Target, a KOW domain-containing protein from Burkholderiaceae: MQVNTFRTGDKVMVVAKDEFYAYIDGWRGRVGSRDGLPDGYVRVECVDEGIDKQFFVPCDQVALLVGR

Starting antibody Fv, numbered sequentially along each chain: VH: QVQLKQSGAELVRPGASVKLSCKASGYTFTRYAMNWLKKRPGQGLEWIARILPEFGITYYNENFKDKATLTAEKSSSNVYMQLSSLTSEDSAVYFCARILHPGYISSGDTMDVWGTGTTVTVSS VL: DIVMTQSQKFMSTSGGDRVSITCKTSQNVGKNVAWFQQKPGQSPKLLIYSASFRYTGVSDRFTGSGSGTEFIFTISYAQSEDLADYFCHQNFIRPSTFGAGTKLELK

The predicted pose of the binder on its target:
């Protein structure tokens, strides 16, 4: 339902709104490519203890971080 | 009760294909990734592939990319693995296992609930 | 691929003793190691994840520790129901890989 307005490379944070994303609540990452991305989701790319991890997160559970 | 029920034992001829099933129950099937794994006697487990059932998106171990094909059927809460061009090296027990955390994780997590296992025997 | 080495294939217990199993990794995996128990004819059971976190419902007799390249799994008071195969799993770099296992047997 929600439209993905994020751009590849945007700095973002996961703001979980349900139990399914609680594990990554507050995690920071970057928006990945739109290739193969389902409508209403953002590809969030994070590093956790040296591992690159990718999540498909609903747009309303991703917040843009204003870059510094 | 979170359960993964796997299809029964298979006895197949070399060169054939087989399709194994894994039926999920007791949880929101589409919110968790699922792995498939291979166990041969005297050897450690091998990771074959991961599927995100909501999207049908798959990630393969390079060693299995020409051997295994994963699909999901959301309406029945089933994941399937087809093994092609079978040889004696494919004789093993195959497990499906749910990724511990939801959130469509492509790698970097472990498995909490395992299926019952399916024995495949490739006759020589 | 990351090699997971469990140097002891077998360990014996008389019951009631402390048992420790070591898993060494060929590369630094941070804390991305899990420990599983498997009994004959059964599916693996998750005991420990992220090196030291006990999975829900797992007895506090089971503990895990370590980071980097060396991980230790400990049973503080071994019981007959603990006779099983125990193996480690790294989930740091794809493909994830497993130790060959350590079988805990009655002495």
């Amino acid at each position: 339902m929600q439209v993905n307005t994020f751009r590849t490379g945007d700095k973002v944070m996961v703001v979980a709104k349900d139990e399914f994303y609680a594990y990554i609540d507050g995690w920071r990452g970057r928006v990945g490519s739109r290739d193969g991305l389902p409508d209403g989701y953002v590809r969030v790319e994070c590093v956790d203890e040296g591992i690159d991890k990718q999540f498909f997160v609903p747009c309303d559970q991703v917040a843009l971080l204003v870059g510094r | 009760q979170v359960q993964l029920k796997q299809s029964g034992a298979e006895l197949v001829r070399p060169g054939a294909s087989v399709k194994l099933s894994c039926k999920a129950s007791g949880y929101t099937f589409t919110r968790y990734a699922m792995n498939w794994l291979k166990k041969r006697p005297g050897q450690g487990l091998e990771w074959i592939a991961r599927i995100l059932p909501e999207f049908g998106i798959t990630y393969y171990n390079e060693n299995f990319k020409d051997k295994a094909t994963l699909t999901a059927e959301k309406s029945s809460s089933n994941v399937y693995m087809q093994l092609s061009s079978l040889t004696s090296e494919d004789s093993a027990v195959y497990f499906c296992a749910r990724i511990l955390h939801p959130g469509y994780i492509s790698s970097g997590d472990t498995m909490d609930v395992w299926g019952t296992g399916t024995t495949v025997t490739v006759s020589s | 691929d990351i090699v997971m080495t469990q140097s002891q294939k077998f360990m014996s217990t008389s019951g009631g003793d402390r048992v420790s199993i070591t898993c060494k990794t060929s590369q630094n995996v941070g804390k991305n190691v899990a420990w599983f128990q498997q009994k004959p004819g059964q599916s693996p059971k998750l005991l420990i994840y992220s090196a030291s976190f006990r999975y829900t419902g797992v007895s506090d007799r089971f503990t895990g520790s370590g980071s980097g390249t060396e991980f230790i799994f400990t049973i503080s008071y071994a019981q007959s129901e603990d006779l099983a195969d125990y193996f480690c799993h790294q989930n740091f770099i794809r493909p994830s890989t497993f130790g060959a296992g350590t079988k805990l047997e009655l002495k």

All structures and outcomes here are computed predictions, not laboratory measurements.

## Variant 1

Heavy-chain Gly103Val + light-chain Asn32Tyr enlarges two residues. Gly103, in CDR-H3, grazes target Phe20, Tyr21, Phe55 and Phe56, while Asn32, in CDR-L1, rests on target Ile51.

The pair seems unfavorable to predicted binding relative to the start. No reliable pose emerges, so neither mutation can be blamed individually.

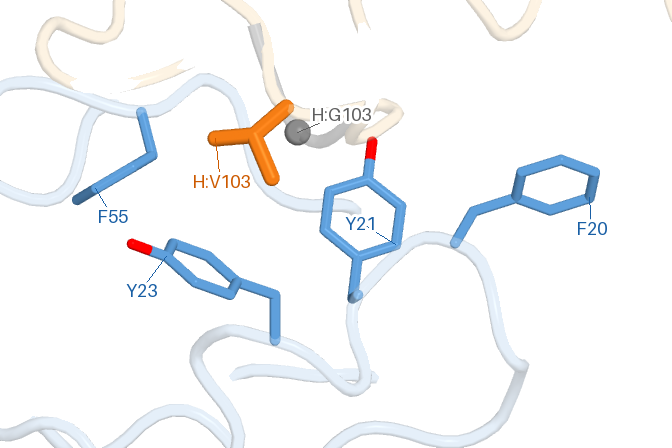
Heavy-chain Gly103Val near target Phe20, Tyr21, Tyr23 and Phe55, with old side chains gray, new ones orange and target residues blue. In every panel, a dashed line is a polar contact in that particular model; the description keeps to bonds found in a majority of the models.

## Variant 2

Heavy-chain Pro102Asn + Gly108Leu alters CDR-H3, where Pro102 lies against target Phe20 and Gly108 brushes target Lys53.

I'd call this a heavy loser for predicted binding. The pose is uncertain; replacing a rigid proline and a flexible glycine may disturb the loop's shape.

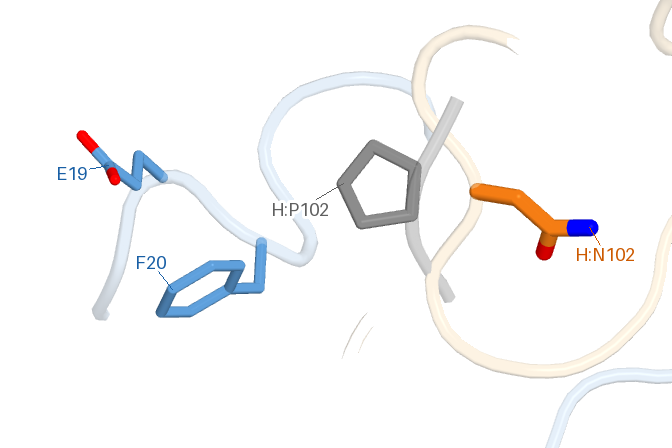
Heavy-chain Pro102Asn, overlaid on the earlier pose, near target Glu19 and Phe20.

## Variant 3

Heavy-chain Leu52Val + Ile57Leu changes two CDR-H2 residues that contact target Phe56.

Predicted affinity decreases, and the start remains the best design so far. The model finds no dependable pose. Both residues stay hydrophobic, so shape may matter here.

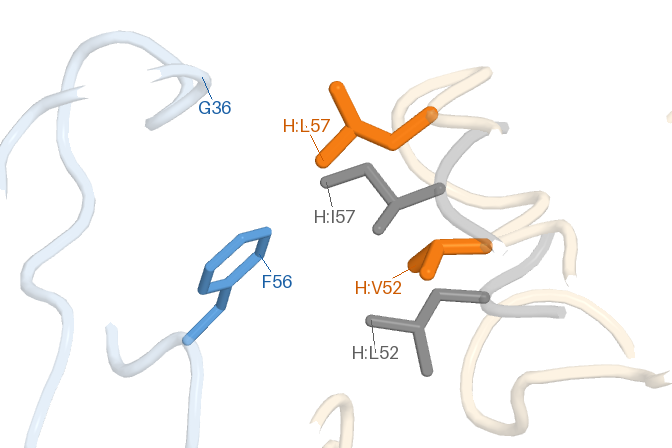
Heavy-chain Leu52Val + Ile57Leu near target Gly36 and Phe56.

## Variant 4

Heavy-chain Gly103Val + Tyr104Ile revisits the glycine and replaces its neighbor, which leans on target Tyr21 and Phe56.

The pair seems favorable to predicted binding and is carried forward. Val103 now fits against target Phe20 and Tyr21, Ile104 meets target Lys53 and Phe55, and light-chain Phe53 reaches target Glu49. Branched hydrophobic side chains plausibly suit this aromatic patch. Since valine also appears in variant 1, it may need the room that the tyrosine vacates.

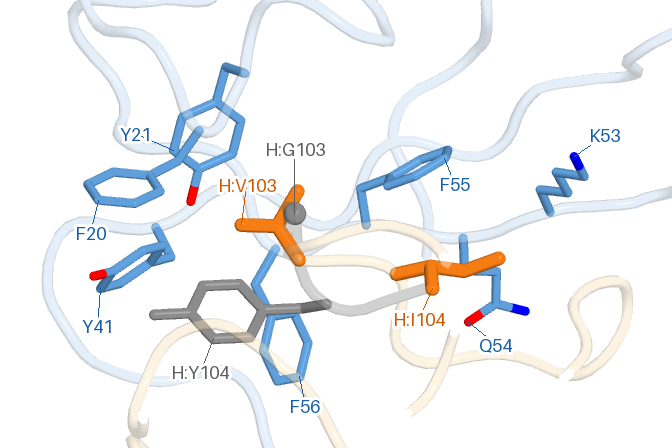
Heavy-chain Gly103Val + Tyr104Ile near target Phe20, Tyr21, Lys53, Phe55 and Phe56.

## Variant 5

In heavy-chain Ser107Ala + light-chain Phe53Ile, the serine skims target Asp52 and Lys53, and the CDR-L2 phenylalanine rests on target Glu49.

I'd call this a loser for predicted binding against variant 4. Ala107 keeps the faint contacts, but Ile53 no longer holds on to Glu49, which may account for the drop.

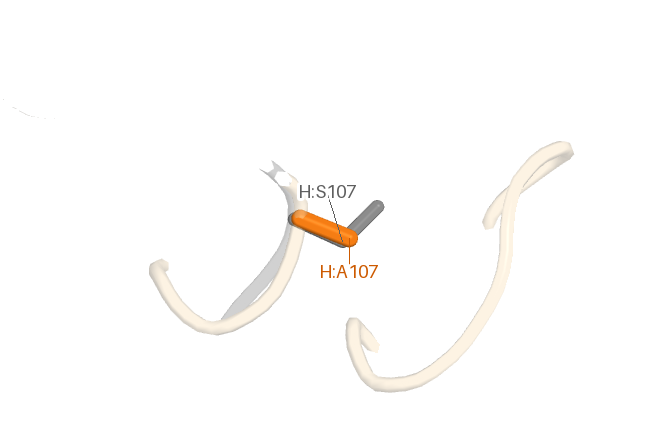
Heavy-chain Ser107Ala, with no target residue close enough to draw.

## Variant 6

This variant combines heavy-chain Arg31Asn + Phe55His with light-chain Asn32Arg. Arg31, in CDR-H1, touches target Phe20; Phe55, in CDR-H2, sits against target Pro38, Tyr41 and Phe56; Asn32 meets target Ile51.

Predicted affinity falls sharply, with no trustworthy pose. Histidine may be too polar for that cluster of rings, though the three effects cannot be separated.

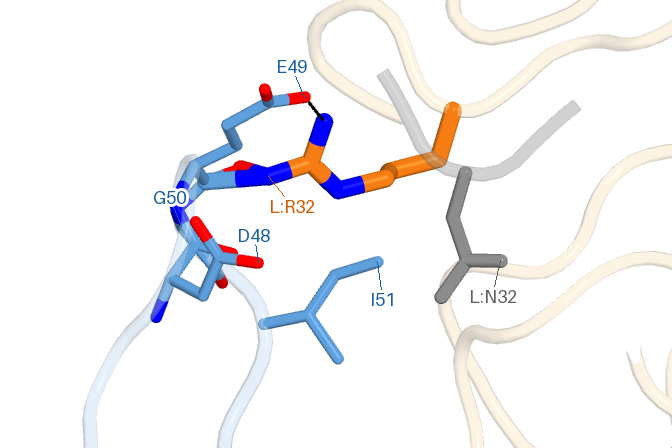
Light-chain Asn32Arg near target Asp48, Glu49, Gly50 and Ile51.

## Variant 7

Heavy-chain Arg31Leu + Ser106Thr replaces the arginine on target Phe20 and a serine that lies against target Lys53 and Gln54, hydrogen-bonding to the Gln54 backbone.

The pair seems strongly unfavorable to predicted binding, and the pose is unresolved. Threonine's extra methyl might crowd the hydrogen bond, or position 31 might prefer a long, basic side chain.

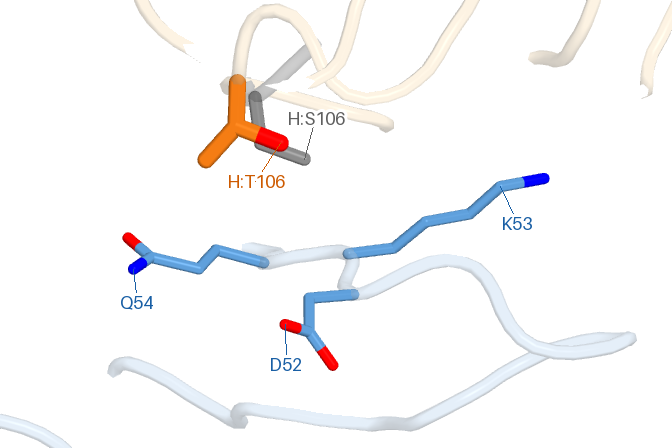
Heavy-chain Ser106Thr near target Asp52, Lys53 and Gln54.

## Variant 8

Heavy-chain Ile105Leu + Ser107Gly + Gly108Asp reworks CDR-H3. Ile105 forms a backbone-to-backbone hydrogen bond with target Gln54 and lies along target Gln54, Phe55 and Phe56. The other two only skirt the target's Ile51 to Lys53 stretch.

I'd call this a major loser for predicted binding. Leu105 keeps the same contacts, and Gly107 and Asp108 remain peripheral, so the contacts do not explain it.

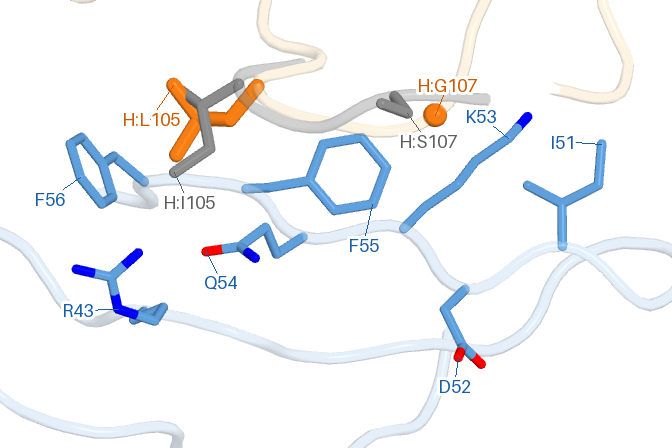
Heavy-chain Ile105Leu + Ser107Gly beside the target strand from Ile51 to Phe56.

## Variant 9

Heavy-chain Ile105Met + Ser107Arg comes with light-chain Phe53Tyr. The old residues respectively line target Gln54 to Phe56, skim target Asp52 and Lys53, and rest on target Glu49.

Predicted affinity decreases, leaving variant 4 the best design so far. Met105 keeps the backbone bond but loses both phenylalanines, while Arg107 and Tyr53 make only glancing contact. The pose shifts: heavy-chain Arg31 gains hydrogen bonds to the backbone of target Glu19 and Phe20, but heavy-chain Thr28, His101 and Val103 lose contacts with target Phe20, Tyr23 and Tyr21, respectively. The lost aromatic packing probably outweighs the new bonds.

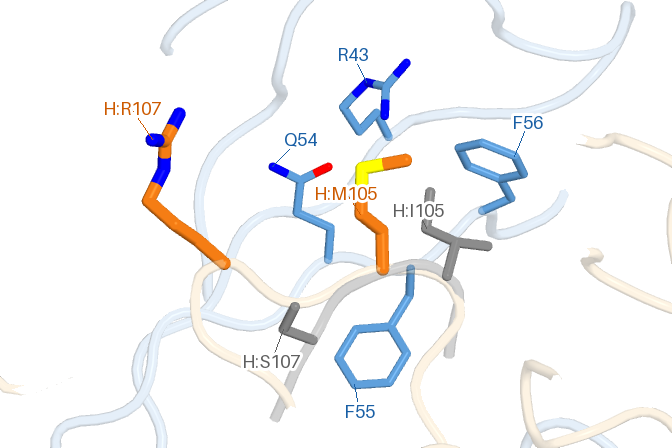
Heavy-chain Ile105Met + Ser107Arg near target Arg43, Gln54, Phe55 and Phe56.

## Variant 10

Heavy-chain Arg31Lys joins light-chain Gly30Arg + Asn32Tyr. Arg31 touches target Phe20, Asn32 touches target Ile51, and Gly30 has no lasting contact.

The combination seems favorable to predicted binding and becomes the best design so far. Heavy-chain Lys31 stays on Phe20. Arg30 reaches target Glu49, while Tyr32 hydrogen-bonds to target Asp48, both side chain and backbone, and lies against target Glu49, Ile51 and Lys53. The unchanged light-chain Lys31 gains a salt bridge to Asp48 and contact with Glu49, which light-chain Phe53 releases. Heavy-chain Glu54 adds a hydrogen bond to target Tyr41.

A more positive CDR-L1 plausibly complements this acidic patch. Tyr32 also appears in variant 1, so any benefit likely depends on its surroundings.

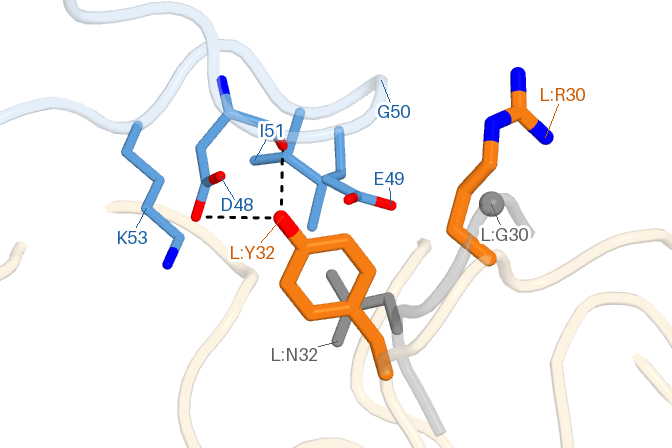
Light-chain Gly30Arg + Asn32Tyr near target Asp48, Glu49, Ile51 and Lys53.

## Variant 11

In heavy-chain Leu52Lys + light-chain Phe92Ala, the leucine by now lacks a stable target contact, while the CDR-L3 phenylalanine covers target Gly50 and Ile51.

I'd call this a loser for predicted binding against variant 10. Lys52 finds no steady partner and Ala92 only grazes Ile51, so lost hydrophobic cover is the likelier cause.

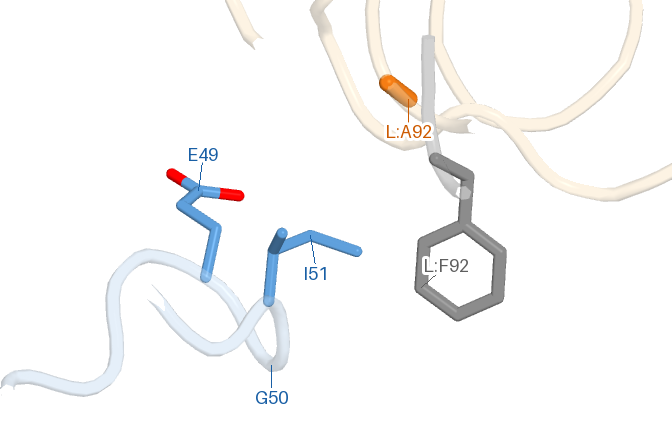
Light-chain Phe92Ala near target Glu49, Gly50 and Ile51.

## Variant 12

Heavy-chain Val103Trp + Ile105Leu comes with light-chain Lys31Arg. Val103 sits on target Phe20 and Tyr21, Ile105 lines target Gln54 to Phe56, and Lys31 forms the salt bridge to target Asp48.

Predicted affinity drops steeply, and no convincing pose remains. Tryptophan may be too bulky, although Leu105 is also shared with the poorly rated variant 8.

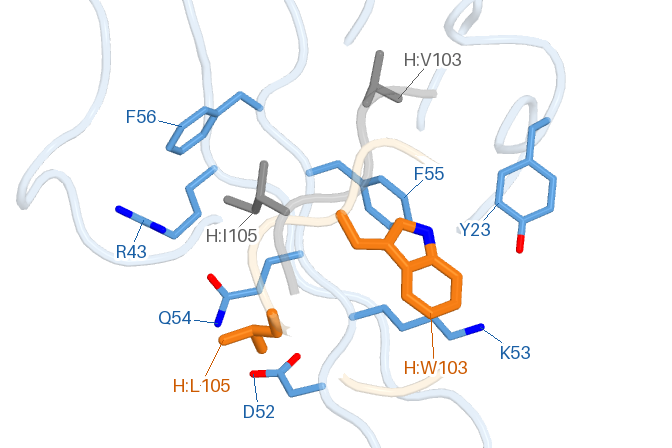
Heavy-chain Val103Trp + Ile105Leu, overlaid on the earlier pose, near target Tyr23, Gln54, Phe55 and Phe56.

## Variant 13

Heavy-chain Phe55Tyr + light-chain Tyr32Trp exchanges aromatics. Phe55 contacts target Pro38, Tyr41 and Phe56; Tyr32 bonds to target Asp48 and rests on target Glu49, Ile51 and Lys53.

The pair seems highly unfavorable to predicted binding, with no settled pose. Adding a hydroxyl at a snug site, or removing one that may bond to Asp48, could be responsible.

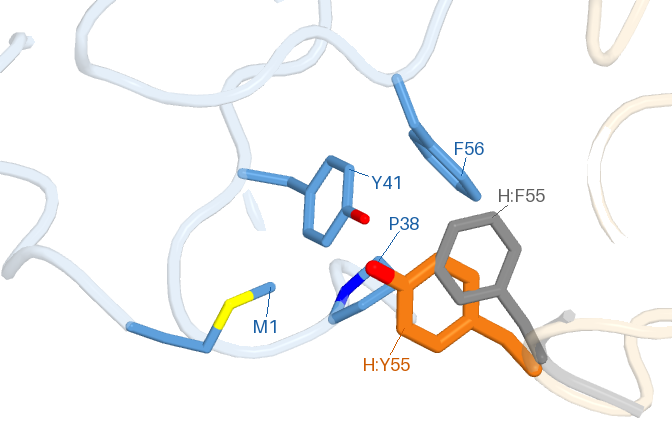
Heavy-chain Phe55Tyr, overlaid on the earlier pose, near target Pro38, Tyr41 and Phe56.

## Variant 14

Heavy-chain Val103Leu + Ile104Asp + Ile105His replaces the hydrophobic run that covers target Phe20, Tyr21 and Lys53 to Phe56.

I'd call this a severe loser for predicted binding. Leu103 extends to target Ile24 and Phe55, and Asp104 bonds to the target Gln54 backbone, but both Asp104 and His105 lose Phe55. The pose shifts, adding CDR-H2 packing while breaking heavy-chain contacts from Thr28 to target Phe20, Glu54 to Tyr41 and His101 to Tyr23. Polar side chains probably suit this aromatic surface poorly.

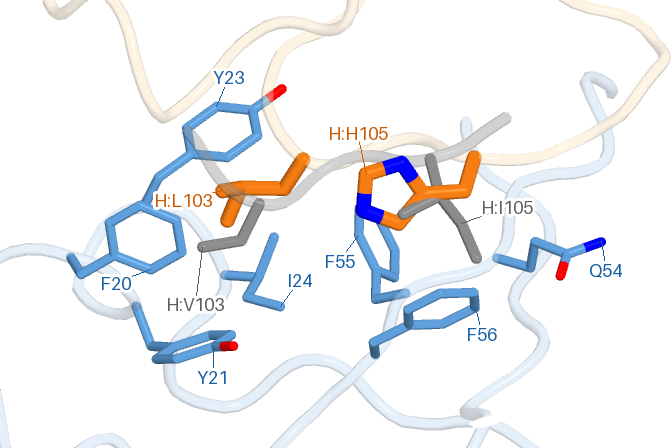
Heavy-chain Val103Leu + Ile105His near target Phe20, Tyr21, Ile24, Phe55 and Phe56.

## Variant 15

Heavy-chain Ser107Asp + Met111Ile changes a serine that brushes target Ile51 and Lys53 and a CDR-H3 methionine with no persistent target contact.

Predicted affinity increases over variant 10, and both mutations are kept. The contacts do not explain why: neither residue gains any, and light-chain Tyr32 loses its bond to the target Asp48 side chain. Attraction between Asp107 and Lys53, or a steadier loop, is possible.

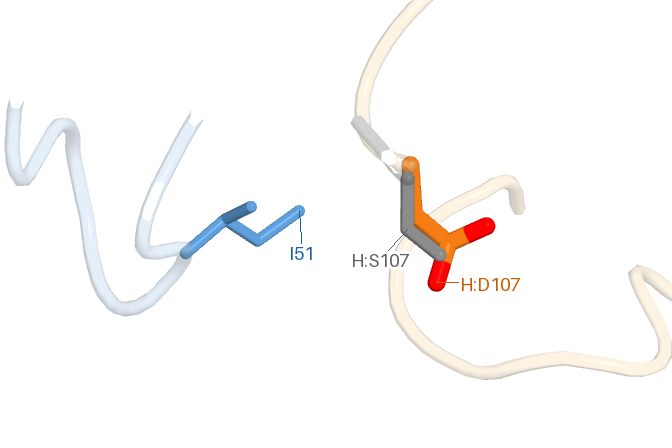
Heavy-chain Ser107Asp near target Ile51.

## Variant 16

Heavy-chain His101Pro + Val103Gly replaces the histidine on target Tyr23 and the valine on target Phe20 and Tyr21.

The pair seems very unfavorable to predicted binding and yields no reliable pose. Glycine removes a packing side chain, and a proline next to Pro102 may distort the loop.

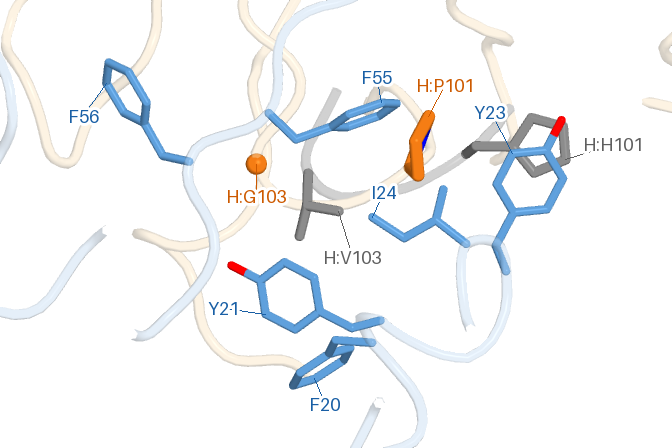
Heavy-chain His101Pro + Val103Gly near target Phe20, Tyr21 and Tyr23.

## The resulting design

Variant 15 is the best overall, with a confidently modelled interface and far better predicted binding than the start. It carries heavy-chain Arg31Lys + Gly103Val + Tyr104Ile + Ser107Asp + Met111Ile and light-chain Gly30Arg + Asn32Tyr.

Final sequence: VH: QVQLKQSGAELVRPGASVKLSCKASGYTFTKYAMNWLKKRPGQGLEWIARILPEFGITYYNENFKDKATLTAEKSSSNVYMQLSSLTSEDSAVYFCARILHPVIISDGDTIDVWGTGTTVTVSS VL: DIVMTQSQKFMSTSGGDRVSITCKTSQNVRKYVAWFQQKPGQSPKLLIYSASFRYTGVSDRFTGSGSGTEFIFTISYAQSEDLADYFCHQNFIRPSTFGAGTKLELK

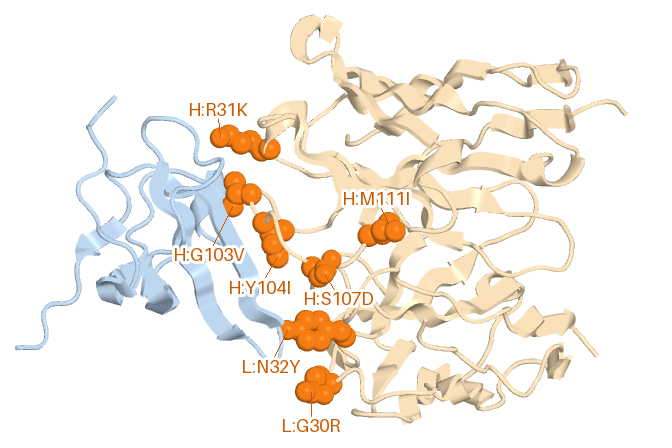
The final complex, with the target pale blue, the binder pale orange and the mutated side chains as orange spheres.

## What this target wants

The predictions favor compact hydrophobic residues on the target's aromatic surface: heavy-chain Pro102 and Val103 at target Phe20 and Tyr21, and Ile104 and Ile105 along target Lys53 to Phe56. Ile105 and Ser106 anchor this loop to the target Gln54 backbone. Around it, heavy-chain Thr28 and Lys31 meet target Phe20, His101 meets Tyr23, Glu54 bonds to Tyr41, and Phe55 and Ile57 cover Phe56.

Around target Asp48 to Ile51, the predictions favor positive charge and aromatic cover from the light chain: Lys31 for the salt bridge, Tyr32 for hydrogen bonding and packing, and Phe92 over Ile51.

They disfavor polar residues at heavy-chain 104 and 105, glycine or tryptophan at 103, and shrinking light-chain Phe92. Even conservative changes to heavy-chain Phe55, Ile105 and Ser106 appear only in poorer variants. Because mutations always come in groups, these preferences describe combinations more securely than single residues.